Scientist: The target is the bacterial UPF0235 protein HRbin37_00470, and the binder is an 80-residue helical minibinder.

Target sequence: MPDPAEYFITKVIVQPKSTRDEIAGYENETLRVRVTSPPQQGKANERLREVIAREFKIPKSQVKILKGEKTRIKKILIQGITEDLFKSYIAKIAK

Starting binder: SLMARIARGKKANVTKIFSMVAGDLSDKNRKQLDKFRKSIEADFRKAMKGDRKAFKRALKNDARFAEVIIEMVEEEAAQQ

Where does it sit?

Colleague: Mostly on the target's strands, where Tyr7, Phe8, Ile9, Leu66 and Leu77 offer a hydrophobic surface bordered by charged residues such as Glu6, Lys64, Lys67 and Lys75. The binder meets it with helices 1 and 3. All structures and outcomes here are computed, with no experimental check.

Scientist: The first trial is K56E+V73F, both in helix 3. Binder Lys56 has no stable contact, and Val73 rests on target Leu66. What would you expect this to do to binding?

Colleague: Probably strengthen it, so this becomes the template, the design that further changes build on. Phe73 reaches target Lys67 as well as Leu66, while Glu56 makes no lasting contact. Salt bridges from binder Lys10 to target Asp3 and binder Glu74 to target Lys64 disappear. The larger ring plausibly covers more nonpolar surface, though neither change is tested alone.

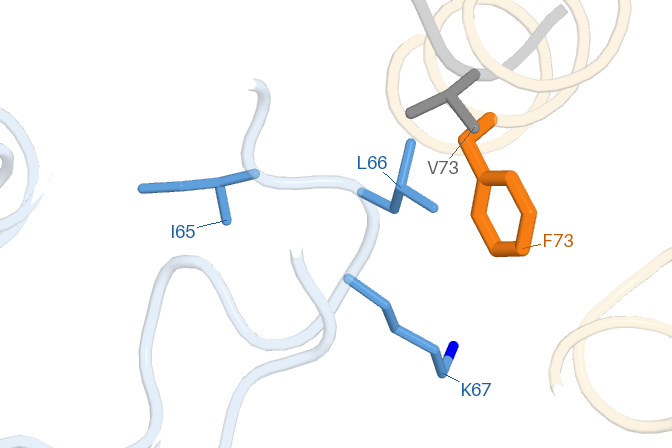
V73F beside target Ile65, Leu66 and Lys67, with the old side chain gray, the new one orange and target residues blue. In every panel, a dashed line is a polar contact in that particular model; the text follows the consensus of the predictions, so the two can differ.

Scientist: Next is K16I+F73I. Binder Lys16, in helix 1, forms salt bridges with target Glu29 and Glu83, though it lies near target Lys87. Phe73 covers target Leu66 and Lys67. Does the fit improve?

Colleague: No, predicted binding worsens greatly, and the binder has no reliable placement. Isoleucine cannot pair with glutamates and is smaller than phenylalanine. Since the similar valine worked at 73, I suspect position 16 more, but the effects aren't separated.

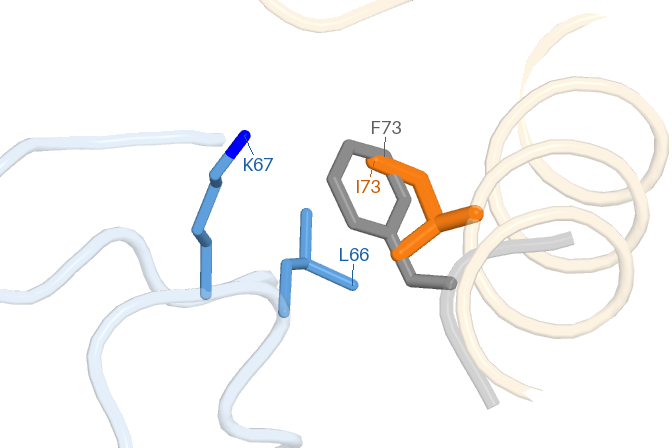
F73I with target Leu66 and Lys67.

Scientist: In helix 1, binder Ile17 lies against target Tyr7, Phe8 and Ile9. Would you keep I17S or drop it?

Colleague: Keep it as the new template; predicted binding improves. Ser17 touches only Ile9, but binder Val21 and Ile69 now reach Ile9 too. Binder Asp62 loses a backbone hydrogen bond to Tyr7. Perhaps the bulky isoleucine holds the helices off the strand, and a smaller residue lets its neighbours settle in.

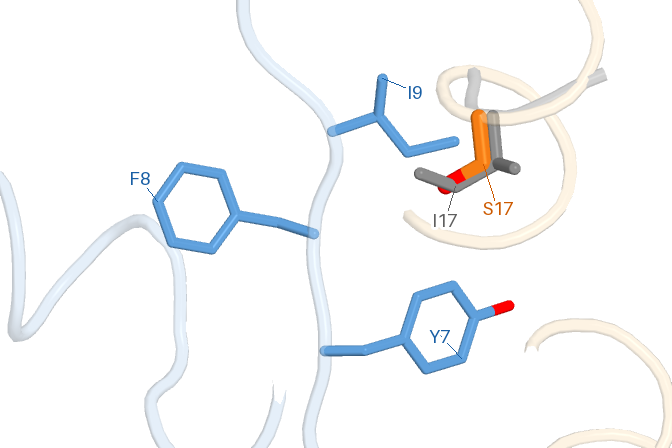
I17S with target Tyr7, Phe8 and Ile9.

Scientist: Now K16L+I69K. Binder Lys16 pairs with target Glu29 and Glu83, and Ile69, in helix 3, nestles against target Ile9, Leu66 and Leu77. Does this make a weaker binder?

Colleague: Yes, far weaker by prediction, with no dependable docking. Leucine removes a positive charge from an acidic patch, while lysine puts one into a hydrophobic cluster, where shedding water is costly. Either could be responsible.

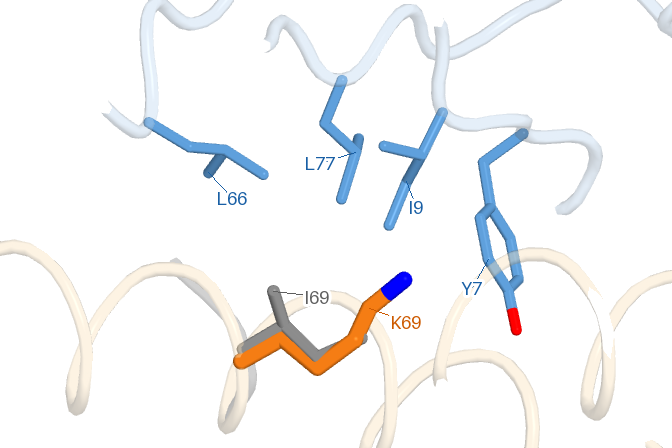
I69K laid onto the template's pose, with target Tyr7, Ile9, Leu66 and Leu77.

Scientist: D27E+D34E+F36L alters helix 2 residues that have no stable target contact. Is it favourable or unfavourable?

Colleague: Neither; it looks neutral in the prediction. The replacements also stay off the target, and each keeps its acidic or hydrophobic character. The template stands.

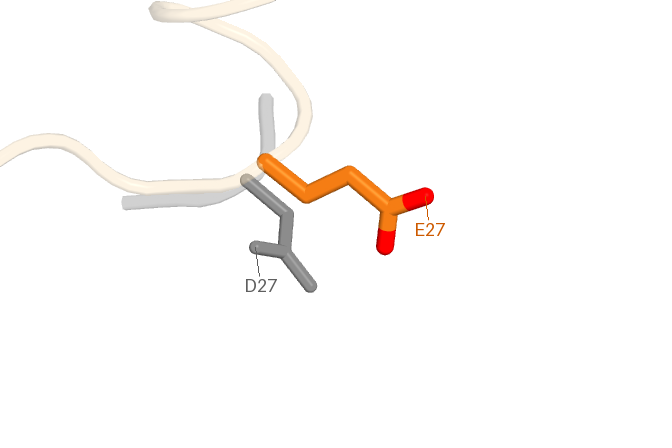
D27E, with no target residue close enough to draw.

Scientist: Consider K10E+V21T+D62L. In helix 1, binder Lys10 pairs with target Glu6 and Val21 touches target Ile9. In helix 3, Asp62 lies against target Tyr7 and hydrogen-bonds to it. What do you expect?

Colleague: Probably much weaker binding; no convincing complex emerges. Glu10 would face a like charge, Thr21 would bring a hydroxyl to a nonpolar contact, and Leu62 has no side-chain group for hydrogen bonding. All could contribute, in unknown shares.

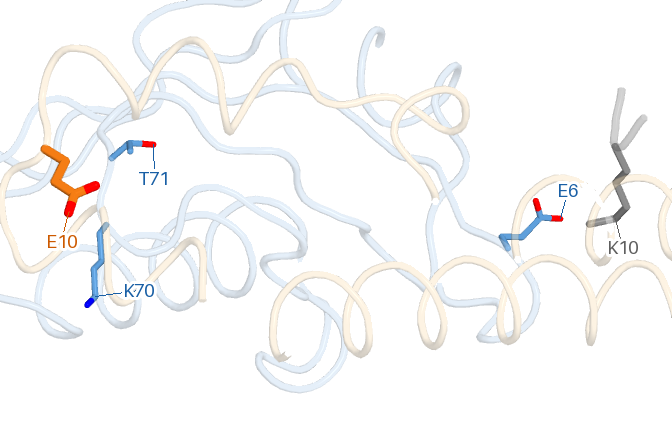
K10E laid onto the template's pose, with target Glu6, Lys70 and Thr71.

Scientist: Does F18Y+E71R improve complementarity? Binder Phe18, in helix 1, and Glu71, in helix 3, have no steady partners on the target.

Colleague: No, predicted binding is essentially unchanged. Neither the added hydroxyl nor the reversed charge finds a partner. A residue can belong to a contacting helix without joining the interface.

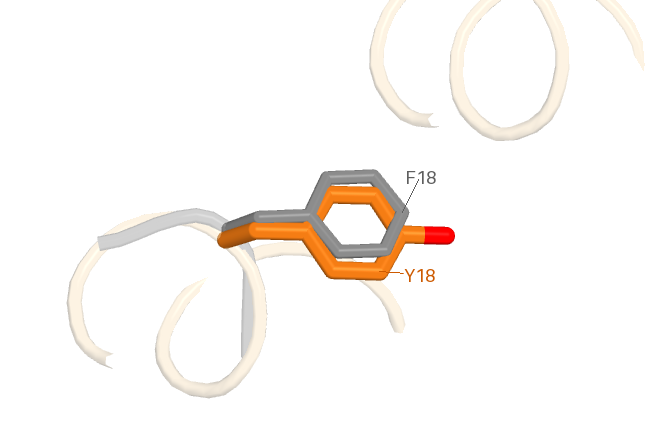
F18Y, with no target residue within drawing range.

Scientist: Would you keep F18Y+G23D+F36L? None of the original residues, including Gly23 in helix 1, holds a target contact.

Colleague: Either way; modelled binding hardly shifts, so the template stays. Asp23 adds a charge next to the contacting binder residue Asp24, but like Tyr18 and Leu36 it doesn't engage the target.

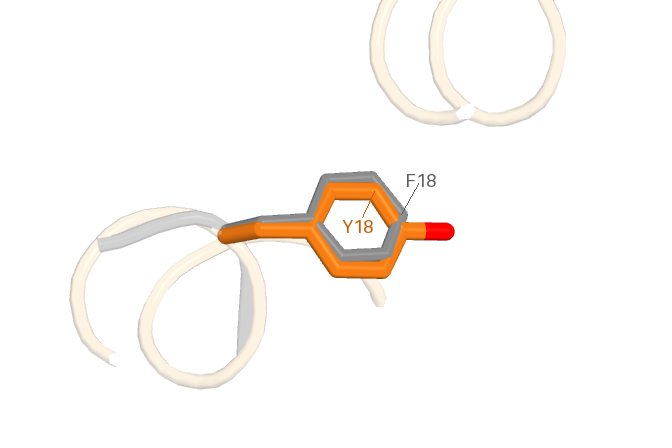
F18Y, with no target residue near enough to show.

Scientist: Does D27E+L59K weaken binding? Binder Asp27 and Leu59, the latter in helix 3, both lack stable target contacts.

Colleague: Not weaker, just about equivalent in the prediction, and it isn't adopted. Glu27 and Lys59 remain outside the interface, presumably why swapping a hydrophobic residue for a charged one matters so little.

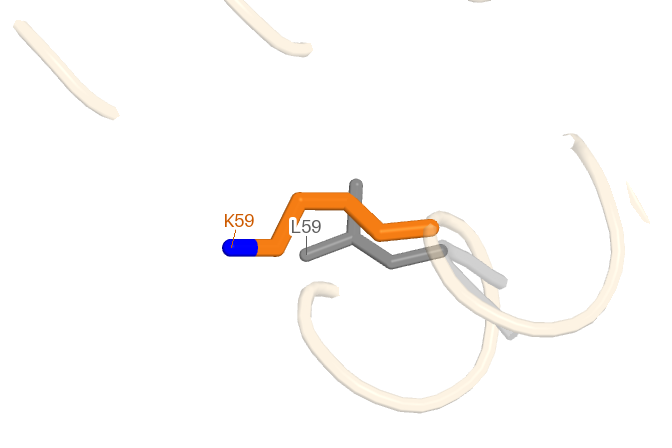
L59K, with no target residue close enough to draw.

Scientist: Take N13D+F73D. Binder Asn13, in helix 1, hydrogen-bonds to the backbone of target Tyr7, and Phe73 lies over target Leu66 and Lys67. Favourable or unfavourable?

Colleague: Strongly unfavourable, as computed, with no trustworthy binding arrangement. Aspartate lacks asparagine's amide hydrogen-bond donor, and at 13 it would sit near target Glu6. At 73 it replaces a broad nonpolar surface with a small charged group. Either loss might undo the interface.

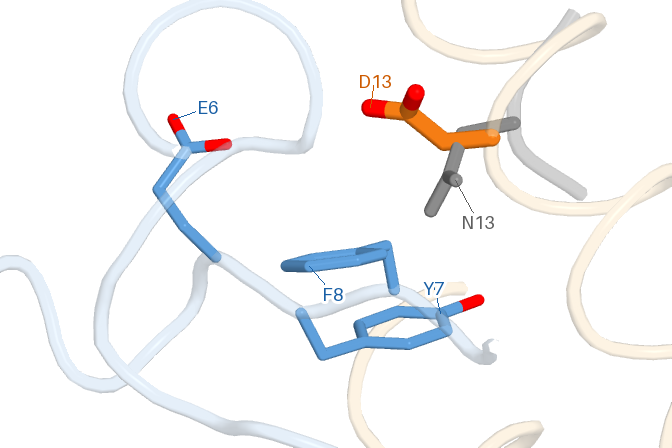
N13D laid onto the template's pose, with target Glu6, Tyr7 and Phe8.

Scientist: F18Y+F36L+L59K combines a change in each helix, all at positions without steady target contact. What should it do to binding?

Colleague: Probably nothing. The new residues gain no contacts, and the template is retained, as when these changes appear in other combinations.

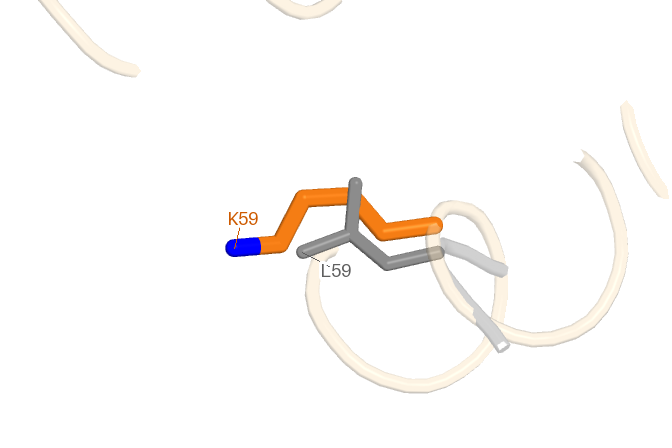
L59K, with no target residue within drawing range.

Scientist: Does E71R alone improve the fit? Binder Glu71 has no lasting target partner.

Colleague: No, expected binding stays about level, and Arg71 finds no partner either. That argues against the earlier F18Y+E71R result hiding opposing effects.

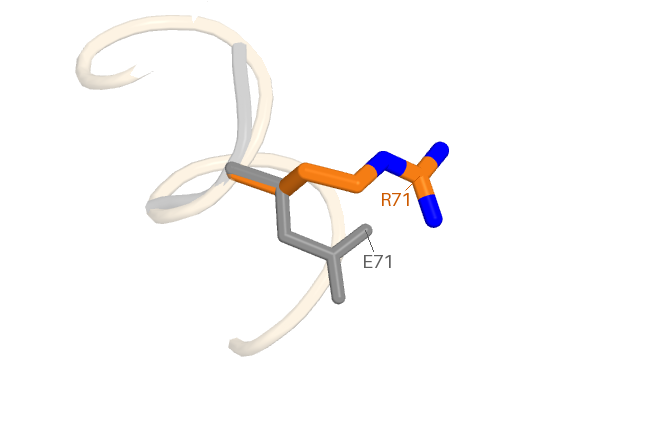
E71R, with no target residue near enough to show.

Scientist: Keep or drop G9A+F36L+L59K? Binder Gly9, in helix 1, has no stable target contact, and nor do Phe36 and Leu59.

Colleague: It makes little difference to predicted binding, so the template remains. Alanine generally suits a helix better than glycine, but no benefit shows here, and none of the replacements engages the target.

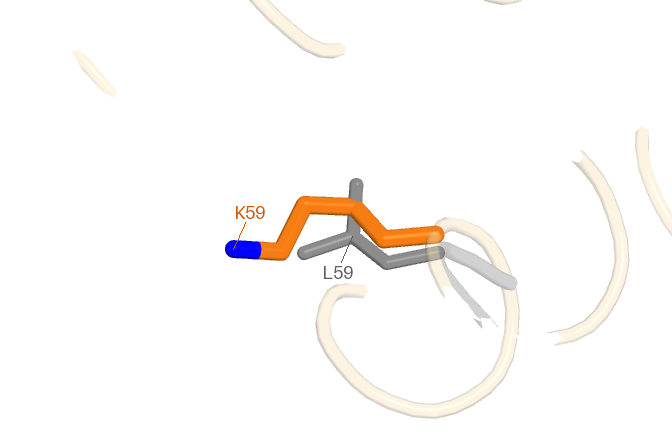
L59K, with no target residue close enough to draw.

Scientist: Is Q32E+F36L a weaker binder? Binder Gln32 and Phe36 both sit in helix 2, without steady target contacts.

Colleague: No, it is predicted to be roughly equivalent. Glu32 and Leu36 stay clear of the target, and neither is carried forward.

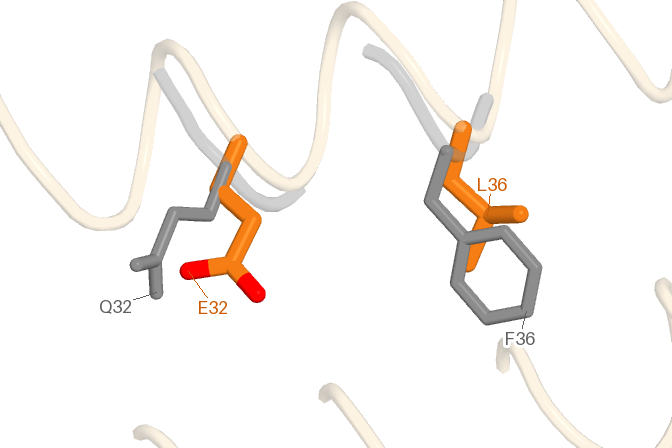
Q32E+F36L, with no target residue within drawing range.

Scientist: And is Q32E favourable by itself, at that same noncontacting position?

Colleague: It looks neutral in the prediction. The added negative charge has no target partner, consistent with helix 2 lying outside the interface.

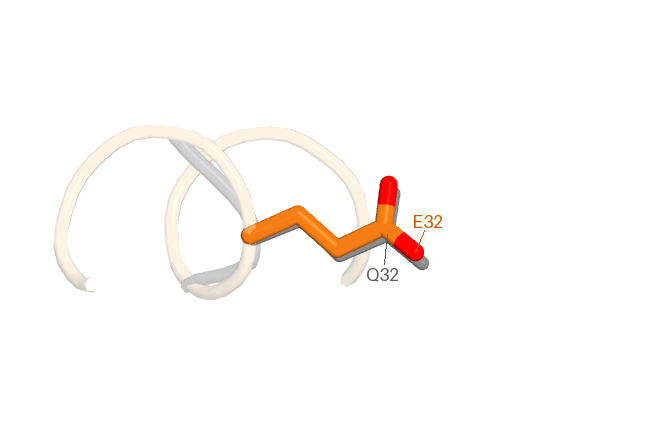
Q32E, with no target residue near enough to show.

Scientist: Now K16R+E56K+L59K. Binder Lys16 leans on target Glu29 and pairs with it and Glu83, close to target Lys87. Glu56 and Leu59 have no stable contacts. What do you expect?

Colleague: Probably stronger binding, making this the template. Arg16 keeps the Glu29 salt bridge and gives up Glu83, but it packs against target Phe8, hydrogen-bonds to the Ile9 backbone and is no longer close to Lys87. Binder Ala63 also meets target Ala5. Lys56, restored from the start, and Lys59 stay off the target. Arginine's broad, donor-rich tip is the likeliest explanation, although K16R is never tested alone.

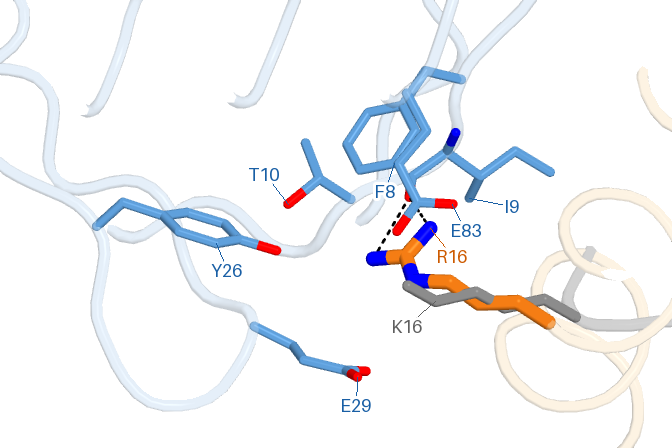
K16R with target Phe8, Ile9, Thr10, Tyr26, Glu29 and Glu83.

Scientist: Does A63G+F73Y improve complementarity? In helix 3, binder Ala63 touches target Ala5, and Phe73 covers target Leu66 and Lys67.

Colleague: No, predicted binding worsens greatly, and the binder shifts. Gly63 only grazes Ala5, and Tyr73 keeps Leu66 but loses Lys67. Binder Lys10 loses target Glu6, Asn13 the Tyr7 backbone, and Arg16 Phe8. New contacts from binder Ser1, Met20 and Phe65 to target Glu6, Glu29 and Tyr7, respectively, apparently don't compensate. Glycine may loosen the helix, or the tyrosine hydroxyl may fit poorly.

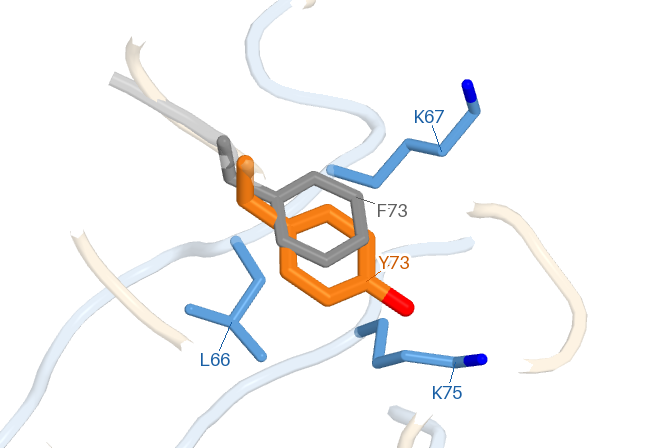
F73Y with target Leu66, Lys67 and Lys75.

Scientist: Would you keep S19A+D27E? Binder Ser19, in helix 1, and Asp27 have no steady hold on the target.

Colleague: Either way; predicted binding barely moves, so the template stays. Neither replacement makes contact. Nearby, binder Met20 trades target Thr10 for Glu29, to no evident advantage.

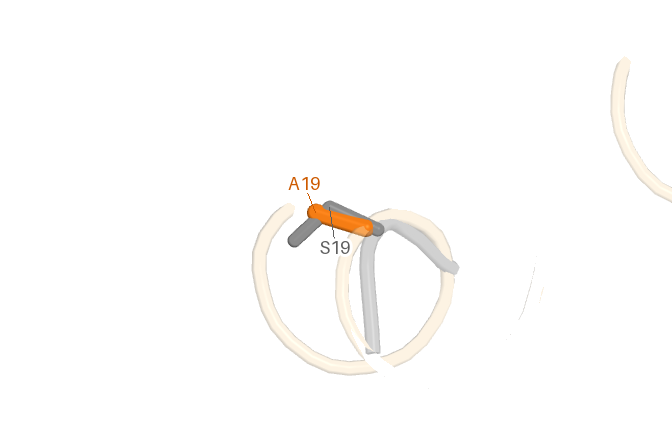
S19A, with no target residue close enough to draw.

Scientist: Does R16I+I70T weaken binding? Binder Arg16 engages target Phe8, the Ile9 backbone and Glu29, while Ile70, in helix 3, sits against target Lys64 and Leu77.

Colleague: Yes, it is predicted to be far weaker, with no reliable bound position. Isoleucine cannot supply arginine's salt bridge or side-chain hydrogen bond, and threonine offers less nonpolar surface at 70. Both are plausible causes.

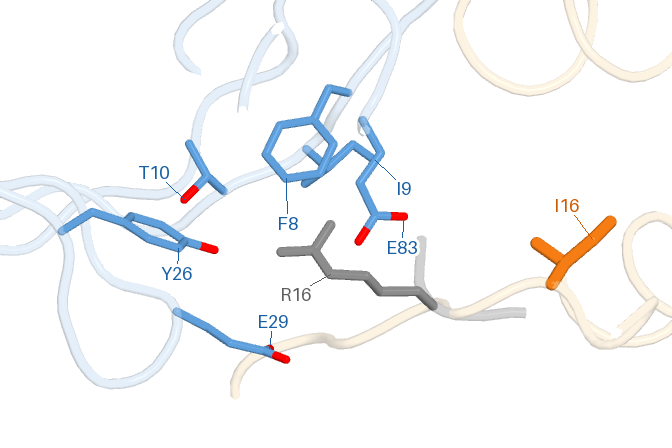
R16I laid onto the template's pose, with target Phe8, Ile9, Thr10, Tyr26, Glu29 and Glu83.

Scientist: Which design is best overall?

Colleague: The one carrying K16R+I17S+L59K+V73F relative to the start. It is predicted to bind far better, with a confidently modelled interface.

Final binder: SLMARIARGKKANVTRSFSMVAGDLSDKNRKQLDKFRKSIEADFRKAMKGDRKAFKRAKKNDARFAEVIIEMFEEEAAQQ

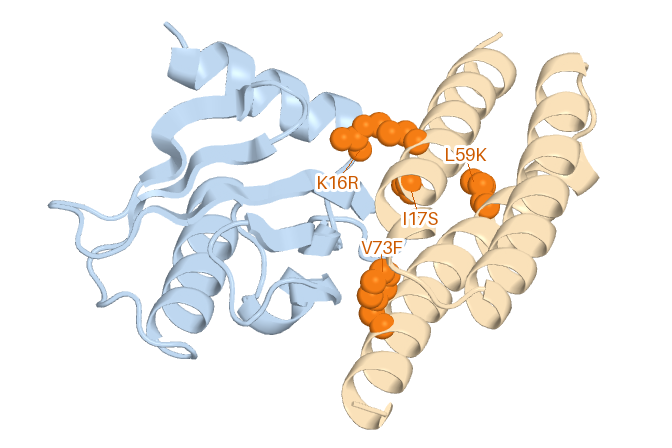
The whole final complex, with the target pale blue, the binder pale orange and side chains that differ from the start as orange spheres.

Scientist: What does this target want from a binder?

Colleague: The predictions favor hydrophobic packing on its strands, edged by matched polar contacts. On binder helix 1, that means Met20 and Val21 against target Ile9, with a small residue at 17; serine there is the only gain traced to a single change. Position 16 seems to need a positive charge near target Glu29, preferably arginine, which also reaches Phe8 and the Ile9 backbone. Binder Lys10 and Asp24 pair with target Glu6 and Lys75, and Asn13 hydrogen-bonds to the Tyr7 backbone.

On helix 3, they favor Asp62 and Ala66 at target Tyr7, Ala63 at target Ala5, and nonpolar Ile69, Ile70 and Phe73 over target Leu66, Leu77 and the neighbouring lysines.

They argue against aliphatic residues at binder position 16, polar or charged ones at 21, 69, 70 and 73, acids at 10 and 13, leucine at 62 and glycine at 63, though each of those warnings comes from combined changes. Changes confined to helix 2 and other noncontacting positions leave predicted binding about where it is.